Student: The target is a DUF4325 domain-containing protein from Xanthomonadales, possibly just one domain of it: MVIDFENLGMPVFTGRDRGQKARHDLKLDSLAAGEVVQVRIPEETYAVTSSYFLGLFGPSVRELGGEGFEKQFQFSGPDFILSKIPDWIQRALRDKRDIFGRAP

The starting binder is a nanobody, numbered sequentially along its chain: EVQLVESGGGLVQAGGSLRLSCAASGFTLIDGITTWYRQAPGKEREWVAAIGVDRGTTYADSVKGRFTISRDNSKNTVYLQMNSLKPEDTAVYYCNVEIDDYGGDSYDYWGQGTQVTVSS

This is the structural model for those sequences.
């Protein structure tokens, strides 16, 4: 499977609800066990926030654990985004809000 | 209390200008990404421009060269200067701010929207 962020609404990826919508549209809850996912983040991407990451990938991180997630999901893209992913994985493992969300 | 308030919309003739404001209270805009979106009747919400903490500004191709996003940190306000307006720019304009907070919370706020109408 290939997730190309160019198809998800370039160049700004913010908001947990928008990440959750992308997760639903990509049908990631139905992903086969062990199917490798290539995640491509274009070099011209302006921003990806922790909220968007948690909405899109949080349930996968919690299901697979940190190591399992990193084996199945292979990220490529700008270093300033990729360098934040380890912290976002740890946030996903601590965060219980993905099921219920939070509004302002 | 946290609020985002857009203002500056209105009716303008094609070729005219408007300046939209997005004023924040209860948090500091410099710590987040401020994004303007617009939505015309019957269309999906469209990204217009953004200004962030670590990156300068970025614009949709349809507004590049005509619109300028800026931030006044002393007033905790983001502006969208809209020049050379076209009827196609007619929409409700929404300000969005997202801030990550330490401790696991993130803040994703929307203003109420401000109507921009460009007559031919």
């Amino acid at each position: 499977m290939v997730i190309d962020f160019e198809n998800l609404g370039m160049p700004v990826f913010t908001g947990r609800d928008r990440g959750q919508k992308a997760r639903h549209d990509l049908k990631l809850d139905s992903l086969a066990a062990g199917e490798v996912v290539q995640v491509r983040i274009p070099e011209e991407t302006y921003a990806v926030t922790s909220s968007y990451f948690l909405g899109l990938f949080g349930p996968s991180v919690r299901e697979l654990g940190g190591e399992g997630f990193e084996k199945q999901f292979q990220f490529s893209g700008p270093d300033f985004i990729l360098s934040k992913i380890p912290d976002w994985i740890q946030r996903a493992l601590r965060d219980k809000r993905d099921i219920f969300g939070r509004a302002p | 209390e946290v609020q985002l308030v857009e203002s500056g919309g209105g009716l303008v003739q094609a070729g005219g200008s408007l300046r939209l404001s997005c004023a924040a209270s209860g948090f500091t805009l410099i710590d987040g990404i401020t994004t303007w979106y617009r939505q015309a009747p019957g269309k999906e919400r469209e990204w217009v421009a953004a200004i962030g903490v670590d990156r300068g500004t970025t614009y949709a191709d349809s507004v590049k060269g005509r619109f300028t996003i800026s931030r006044d940190n002393s007033k905790n306000t983001v502006y969208l200067q809209m020049n050379s307006l076209k009827p196609e720019d007619t929409a409700v304009y929404y300000c969005n701010v997202e801030i990550d907070d330490y401790g696991g919370d993130s803040y994703d706020y929307w203003g109420q929207g401000t109507q921009v109408t460009v007559s031919s």

Where is the site?

Tutor: It spans target loop residues P11, V12, T14, G15, T45, Y46, A47 and T49, and helical residues R16, R18, S50, S51, L54, F80, W88 and R91. All structures and binding outcomes here are computed, not measured. Each trial mutates the template, meaning the best binder so far.

Student: What does A50F/G56M/D105Q do?

Tutor: It is predicted to bind worse. In CDR2, F50 leaves target Y46 for V12 and A47, while M56 packs against Y46 but loses glycine's backbone hydrogen bond. In CDR3, Q105 gives up a salt bridge to target R97. The binder shifts, perhaps crowded by the larger side chains.

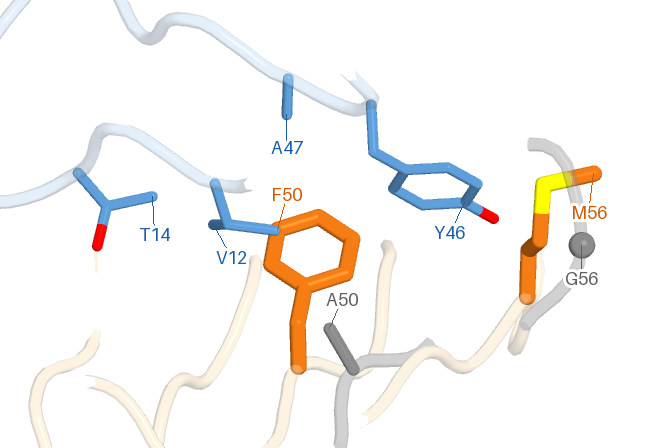
A50F and G56M near target V12, T14, Y46 and A47, with old side chains gray, new ones orange and target residues blue. Only one of the repeated predictions is pictured each time, with dashes for its possible hydrogen bonds; the text counts only contacts that most of the models share.

Student: And G52D/G104D/D105L?

Tutor: That is much less likely to bind, by the model. Previously G52 made a backbone hydrogen bond to target Y46, while G104 grazed target R97 and D105 paired with it. No reliable pose emerges now, so the cause stays open.

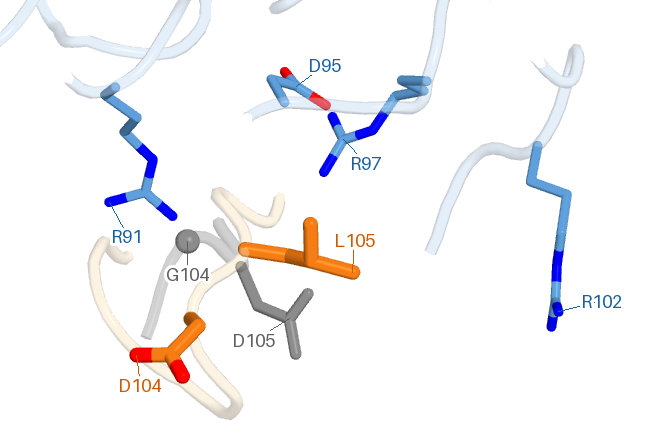
D105L and G104D beside target R91, D95, R97 and R102.

Student: How about E98D/G103R in CDR3?

Tutor: It ranks higher and becomes the template. D98 keeps glutamate's packing on target T14 and T49 and its hydrogen bonds to T49, S51 and the G15 backbone. R103 only brushes target R102, but neighboring G104 gains a backbone hydrogen bond to target R91. The shorter acid may seat the loop better, though either mutation could be responsible.

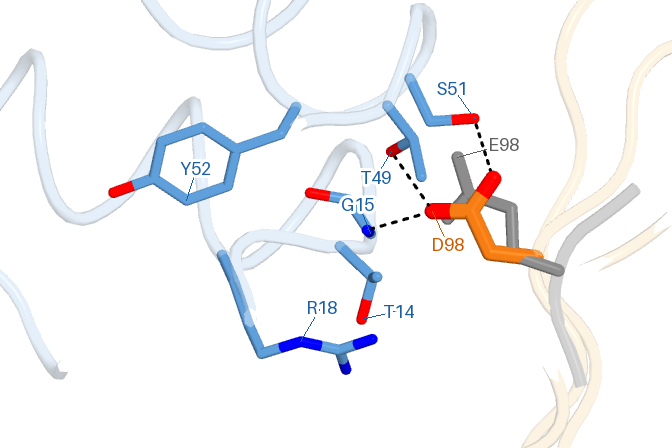
E98D among target T14, G15, R18, T49, S51 and Y52.

Student: What comes of N96R/D100N/G104N?

Tutor: The predicted effect is strongly negative. R96 gains a salt bridge to target D17, but puts positive charge beside R18, asparagine's former hydrogen-bond partner. N100 still bonds to target S50 but cannot form the R91 salt bridge, and N104 moves from R91 to R16 and D95. Less favorable charge near the target's arginines is a plausible cause.

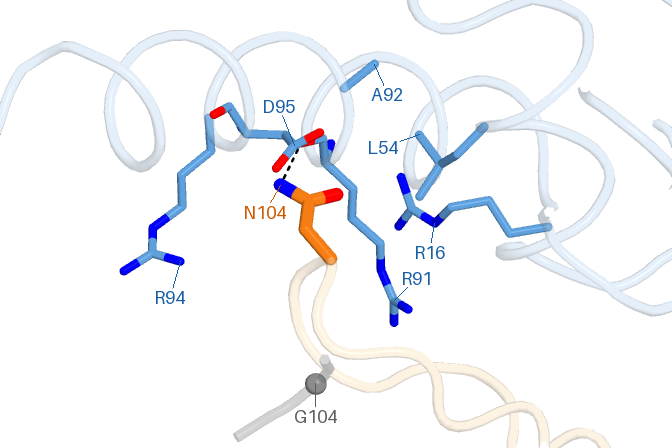
G104N near target R16, L54, R91, A92, R94 and D95, with the old binder overlaid on the new pose.

Student: And T58I/S106A/Y107A?

Tutor: This is expected to hurt. I58 adds target P11 to its Y46 packing, and A107 gains a backbone hydrogen bond to target S51, which tyrosine hardly touched. However, A106 lacks serine's hydrogen bond to target S50, and G104 lets go of R91. With gains and losses mixed, no single cause stands out.

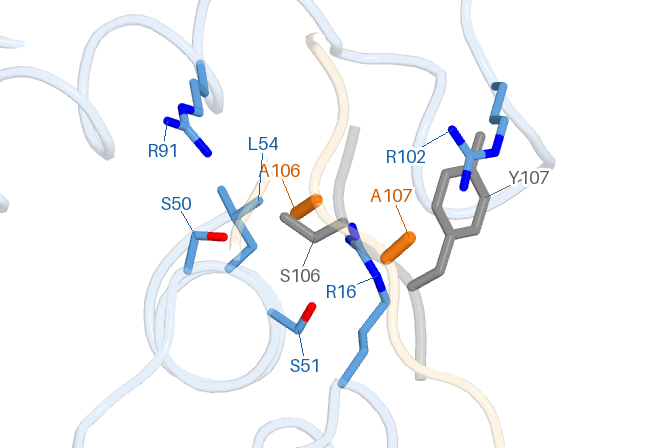
S106A and Y107A near target R16, S50, S51, L54, R91 and R102.

Student: What about I33L/S106Q/Y107A?

Tutor: It ranks below the template. L33 in CDR1 packs on target Y46, which isoleucine only skimmed, and A107 makes little contact. Q106 loses serine's hold on target S50 and S51, possibly because it is too long to fit there. The bond from G104 to target R91 also disappears again.

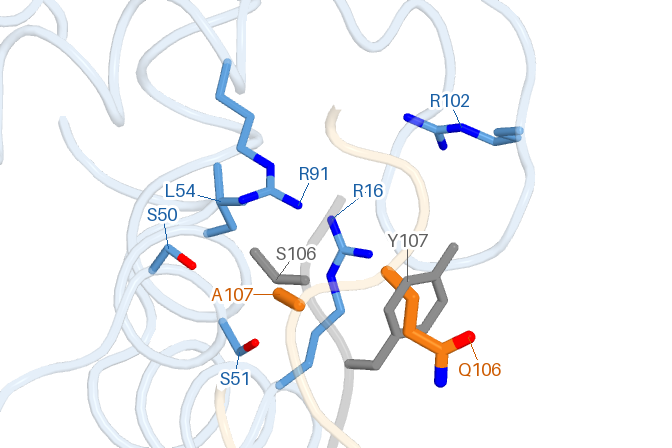
S106Q and Y107A near target R16, S50, S51, L54, R91 and R102.

Student: How does G52S/G104L/Y107A fare?

Tutor: It is predicted to bind better, so all three mutations carry forward. S52 keeps the backbone hydrogen bond to target Y46 and adds another through its small hydroxyl side chain, which may explain the gain. L104 loses the bond to target R91, though binder Y102 now packs there, and A107 merely brushes target S51. Evidently Y107A can belong to either outcome.

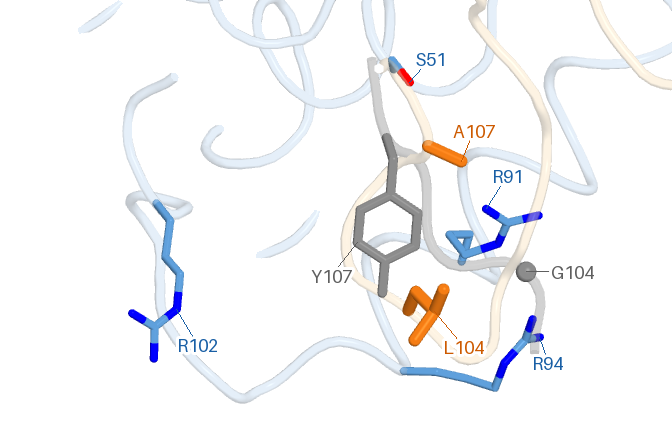
Y107A and G104L near target S51, R91, R94 and R102.

Student: What happens with S52Y/S106K?

Tutor: It ranks far lower. Y52 abandons serine's hydrogen bonds to target Y46 and rests against K84. K106 grazes target R16, where this template's serine has no steady contact. The pose shifts, pulling binder W47 off P11 and A50 off Y46, which suggests tyrosine is too bulky here.

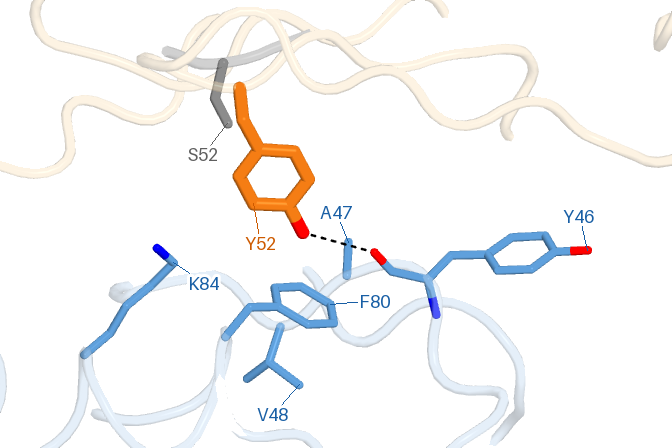
S52Y near target Y46, A47, V48, F80 and K84, with the old binder overlaid on the new pose.

Student: And R55E/T58V/Y102R?

Tutor: The model finds it far less likely to bind. R55 lay against target Y46 and F80 and hydrogen-bonded to the T45 and Y46 backbone, all of which E55 loses. V58 still packs on Y46. The binder's new R102 trades packing on target R91 for a like charge near R94. Either loss could matter.

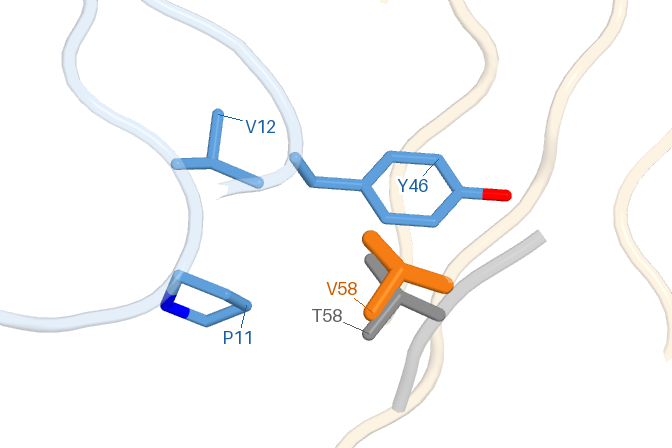
T58V beside target P11, V12 and Y46.

Student: What is the prediction for D98R/L104M/S106A?

Tutor: The effect is strongly negative, with no trustworthy pose to inspect. Of the replaced residues, only D98 had steady contacts, with target T14, G15, T49 and S51. A long cation probably cannot replace a short hydrogen-bond acceptor there.

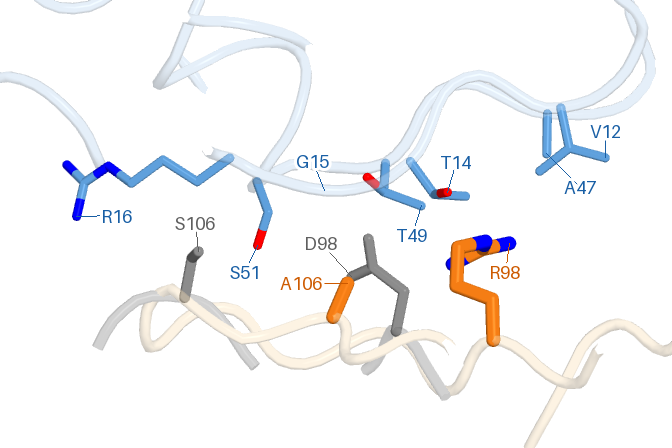
D98R and S106A near target V12, T14, G15, R16, A47, T49 and S51.

Student: What does I51F/G56L do?

Tutor: It is expected to hurt badly. F51, like isoleucine, scarcely reaches target Y46. L56 keeps the backbone hydrogen bond to Y46 and adds packing, but binder R55 loses its grip on Y46 and F80. The added bulk may displace that arginine.

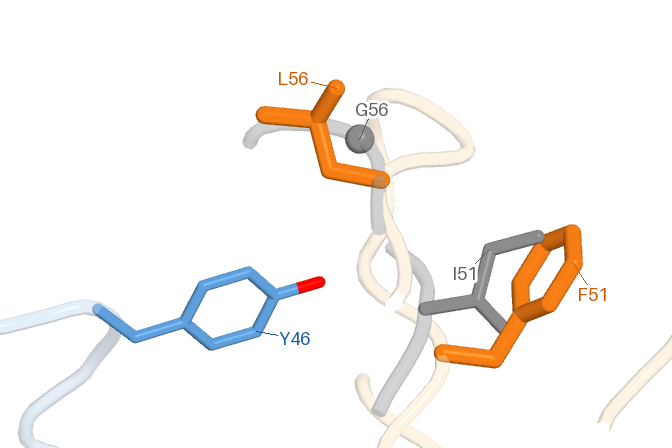
G56L and I51F beside target Y46.

Student: And R55I/D98G/S106A?

Tutor: Predicted binding is much worse. I55 still packs on target Y46, but loses F80 and arginine's hydrogen bonds. G98 drops all of aspartate's contacts, A106 makes only glancing ones, and binder D100 loses its salt bridge to target R91. Both CDR2 and CDR3 appear to loosen.

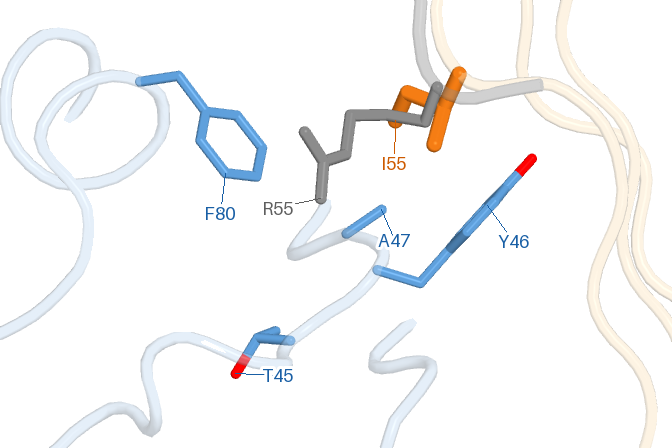
R55I near target T45, Y46, A47 and F80.

Student: How about T58I/Y102E/D105G?

Tutor: This is more likely to bind, by the model, and becomes the template. I58 extends its nonpolar packing from target Y46 to P11. E102 gives up tyrosine's packing on target R91, and position 105 has no steady contact before or after. Yet binder S106 now hydrogen-bonds to target R16 and S50, so CDR3 may settle better. T58I also appeared in a lower-ranked trial, so it cannot take sole credit.

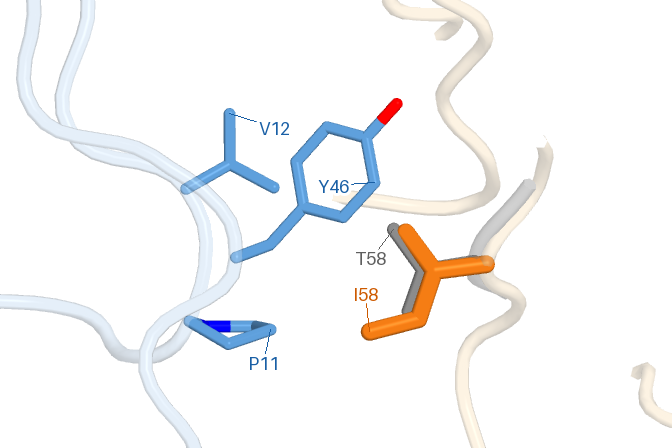
T58I beside target P11, V12 and Y46.

Student: What about G56Y/N96D?

Tutor: It ranks far below the template. D96 turns a hydrogen bond to target R18 into a salt bridge, and Y56 adds packing on target Y46 to its backbone bond. But binder S52 and R55 both lose hydrogen bonds to Y46. As with leucine, bulk at 56 seems to disturb its neighbors.

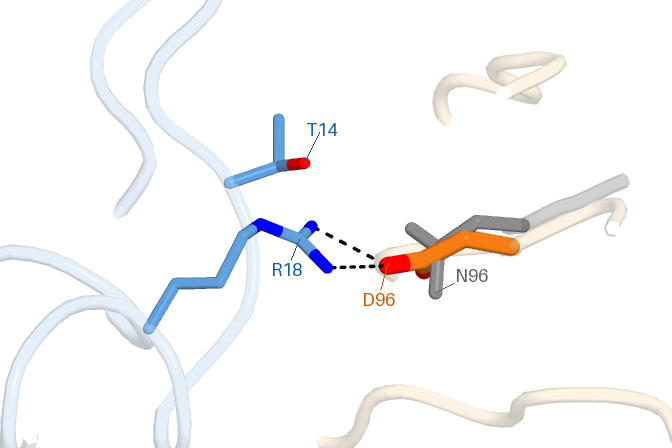
N96D beside target T14 and R18.

Student: And I51L/R55Y/G56D?

Tutor: The predicted effect is large and negative. L51 remains marginal and D56 keeps the backbone bond to target Y46. Y55 loses arginine's contacts with Y46 and F80, and binder S52 loses a hydrogen bond to Y46. An aromatic ring apparently does not stand in for arginine, although D56 could share the blame.

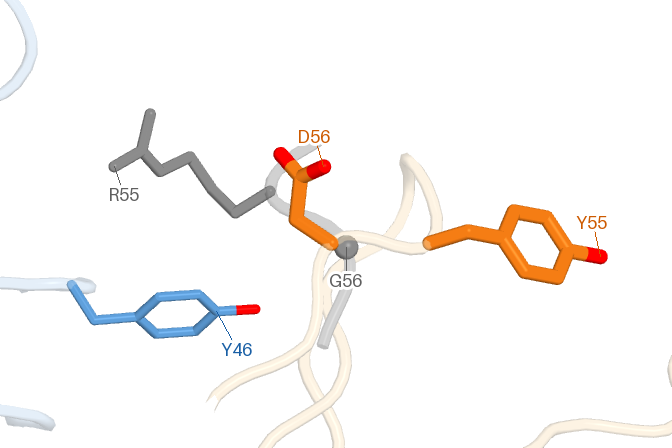
R55Y and G56D beside target Y46, with the old binder overlaid on the new pose.

Student: How does I51S/R55K/D108E do?

Tutor: It is predicted to bind far worse. The binder's S51 stays peripheral. K55 packs on target Y46 and F80 but lacks arginine's hydrogen bond to the Y46 backbone. E108 keeps the salt bridge to target R18, yet loses G15 and R16 and approaches the negative D17. Preserving charge may not be enough when shape changes.

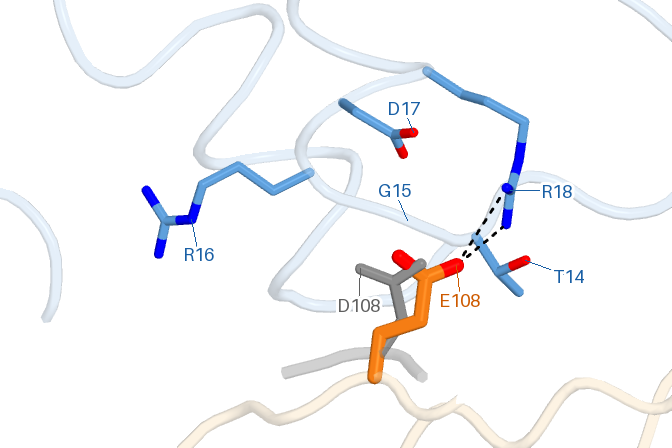
D108E among target T14, G15, R16, D17 and R18.

Student: And V53L/S106A/A107T?

Tutor: It ranks about level, and the template stays. Position 53 still has no steady contact. A106 loses hydrogen bonds to target S50 and R91 but keeps its backbone bond to R16, while T107 keeps alanine's to target S51. Binder N96, D108 and W110 also lose contacts with target R18, so neither those nor the serine hydroxyl seem essential here.

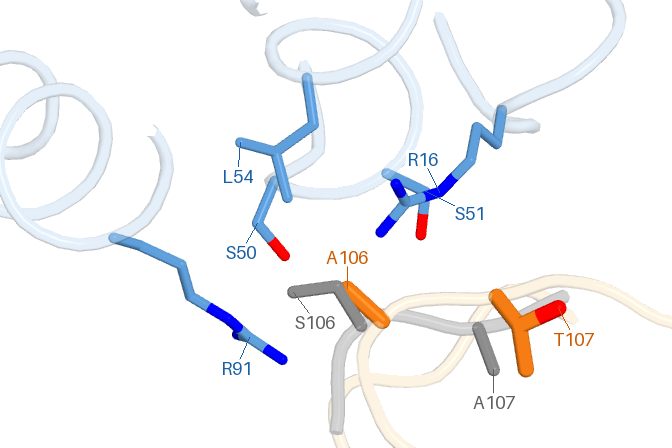
S106A and A107T near target R16, S50, S51, L54 and R91.

Student: Which design is best overall?

Tutor: The one carrying G52S/T58I/E98D/Y102E/G103R/G104L/D105G/Y107A. It ranks far above the start, with a confidently predicted interface: EVQLVESGGGLVQAGGSLRLSCAASGFTLIDGITTWYRQAPGKEREWVAAISVDRGTIYADSVKGRFTISRDNSKNTVYLQMNSLKPEDTAVYYCNVDIDDERLGSADYWGQGTQVTVSS

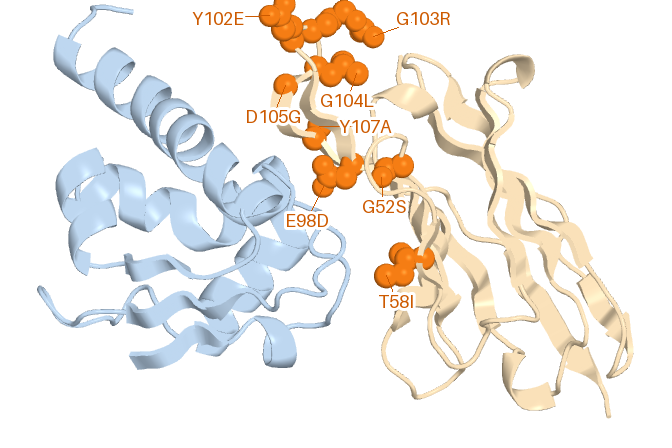
The final complex, with the target pale blue, the binder pale orange and side chains that differ from the start as orange spheres.

Student: What does this target want from a binder?

Tutor: The predictions favor a close fit around target Y46: small residues at binder 50 and 56, serine at 52, and arginine at 55 to reach F80 and the Y46 backbone. Framework W47 and I58 supply nonpolar cover for the patch around target P11.

In CDR3, they favor short acids: D98 at target T14, G15 and T49, D100 at S50 and R91, and D108 at G15, R16 and R18. Positions 106 and 107 suit small residues whose backbones can bond to the target.

They disfavor bulk at 52 or 56, replacing R55, removing the acids at 98 or 100, and adding positive charge right beside target R18 or R94. Since the mutations always came in groups, each of these preferences is an inference.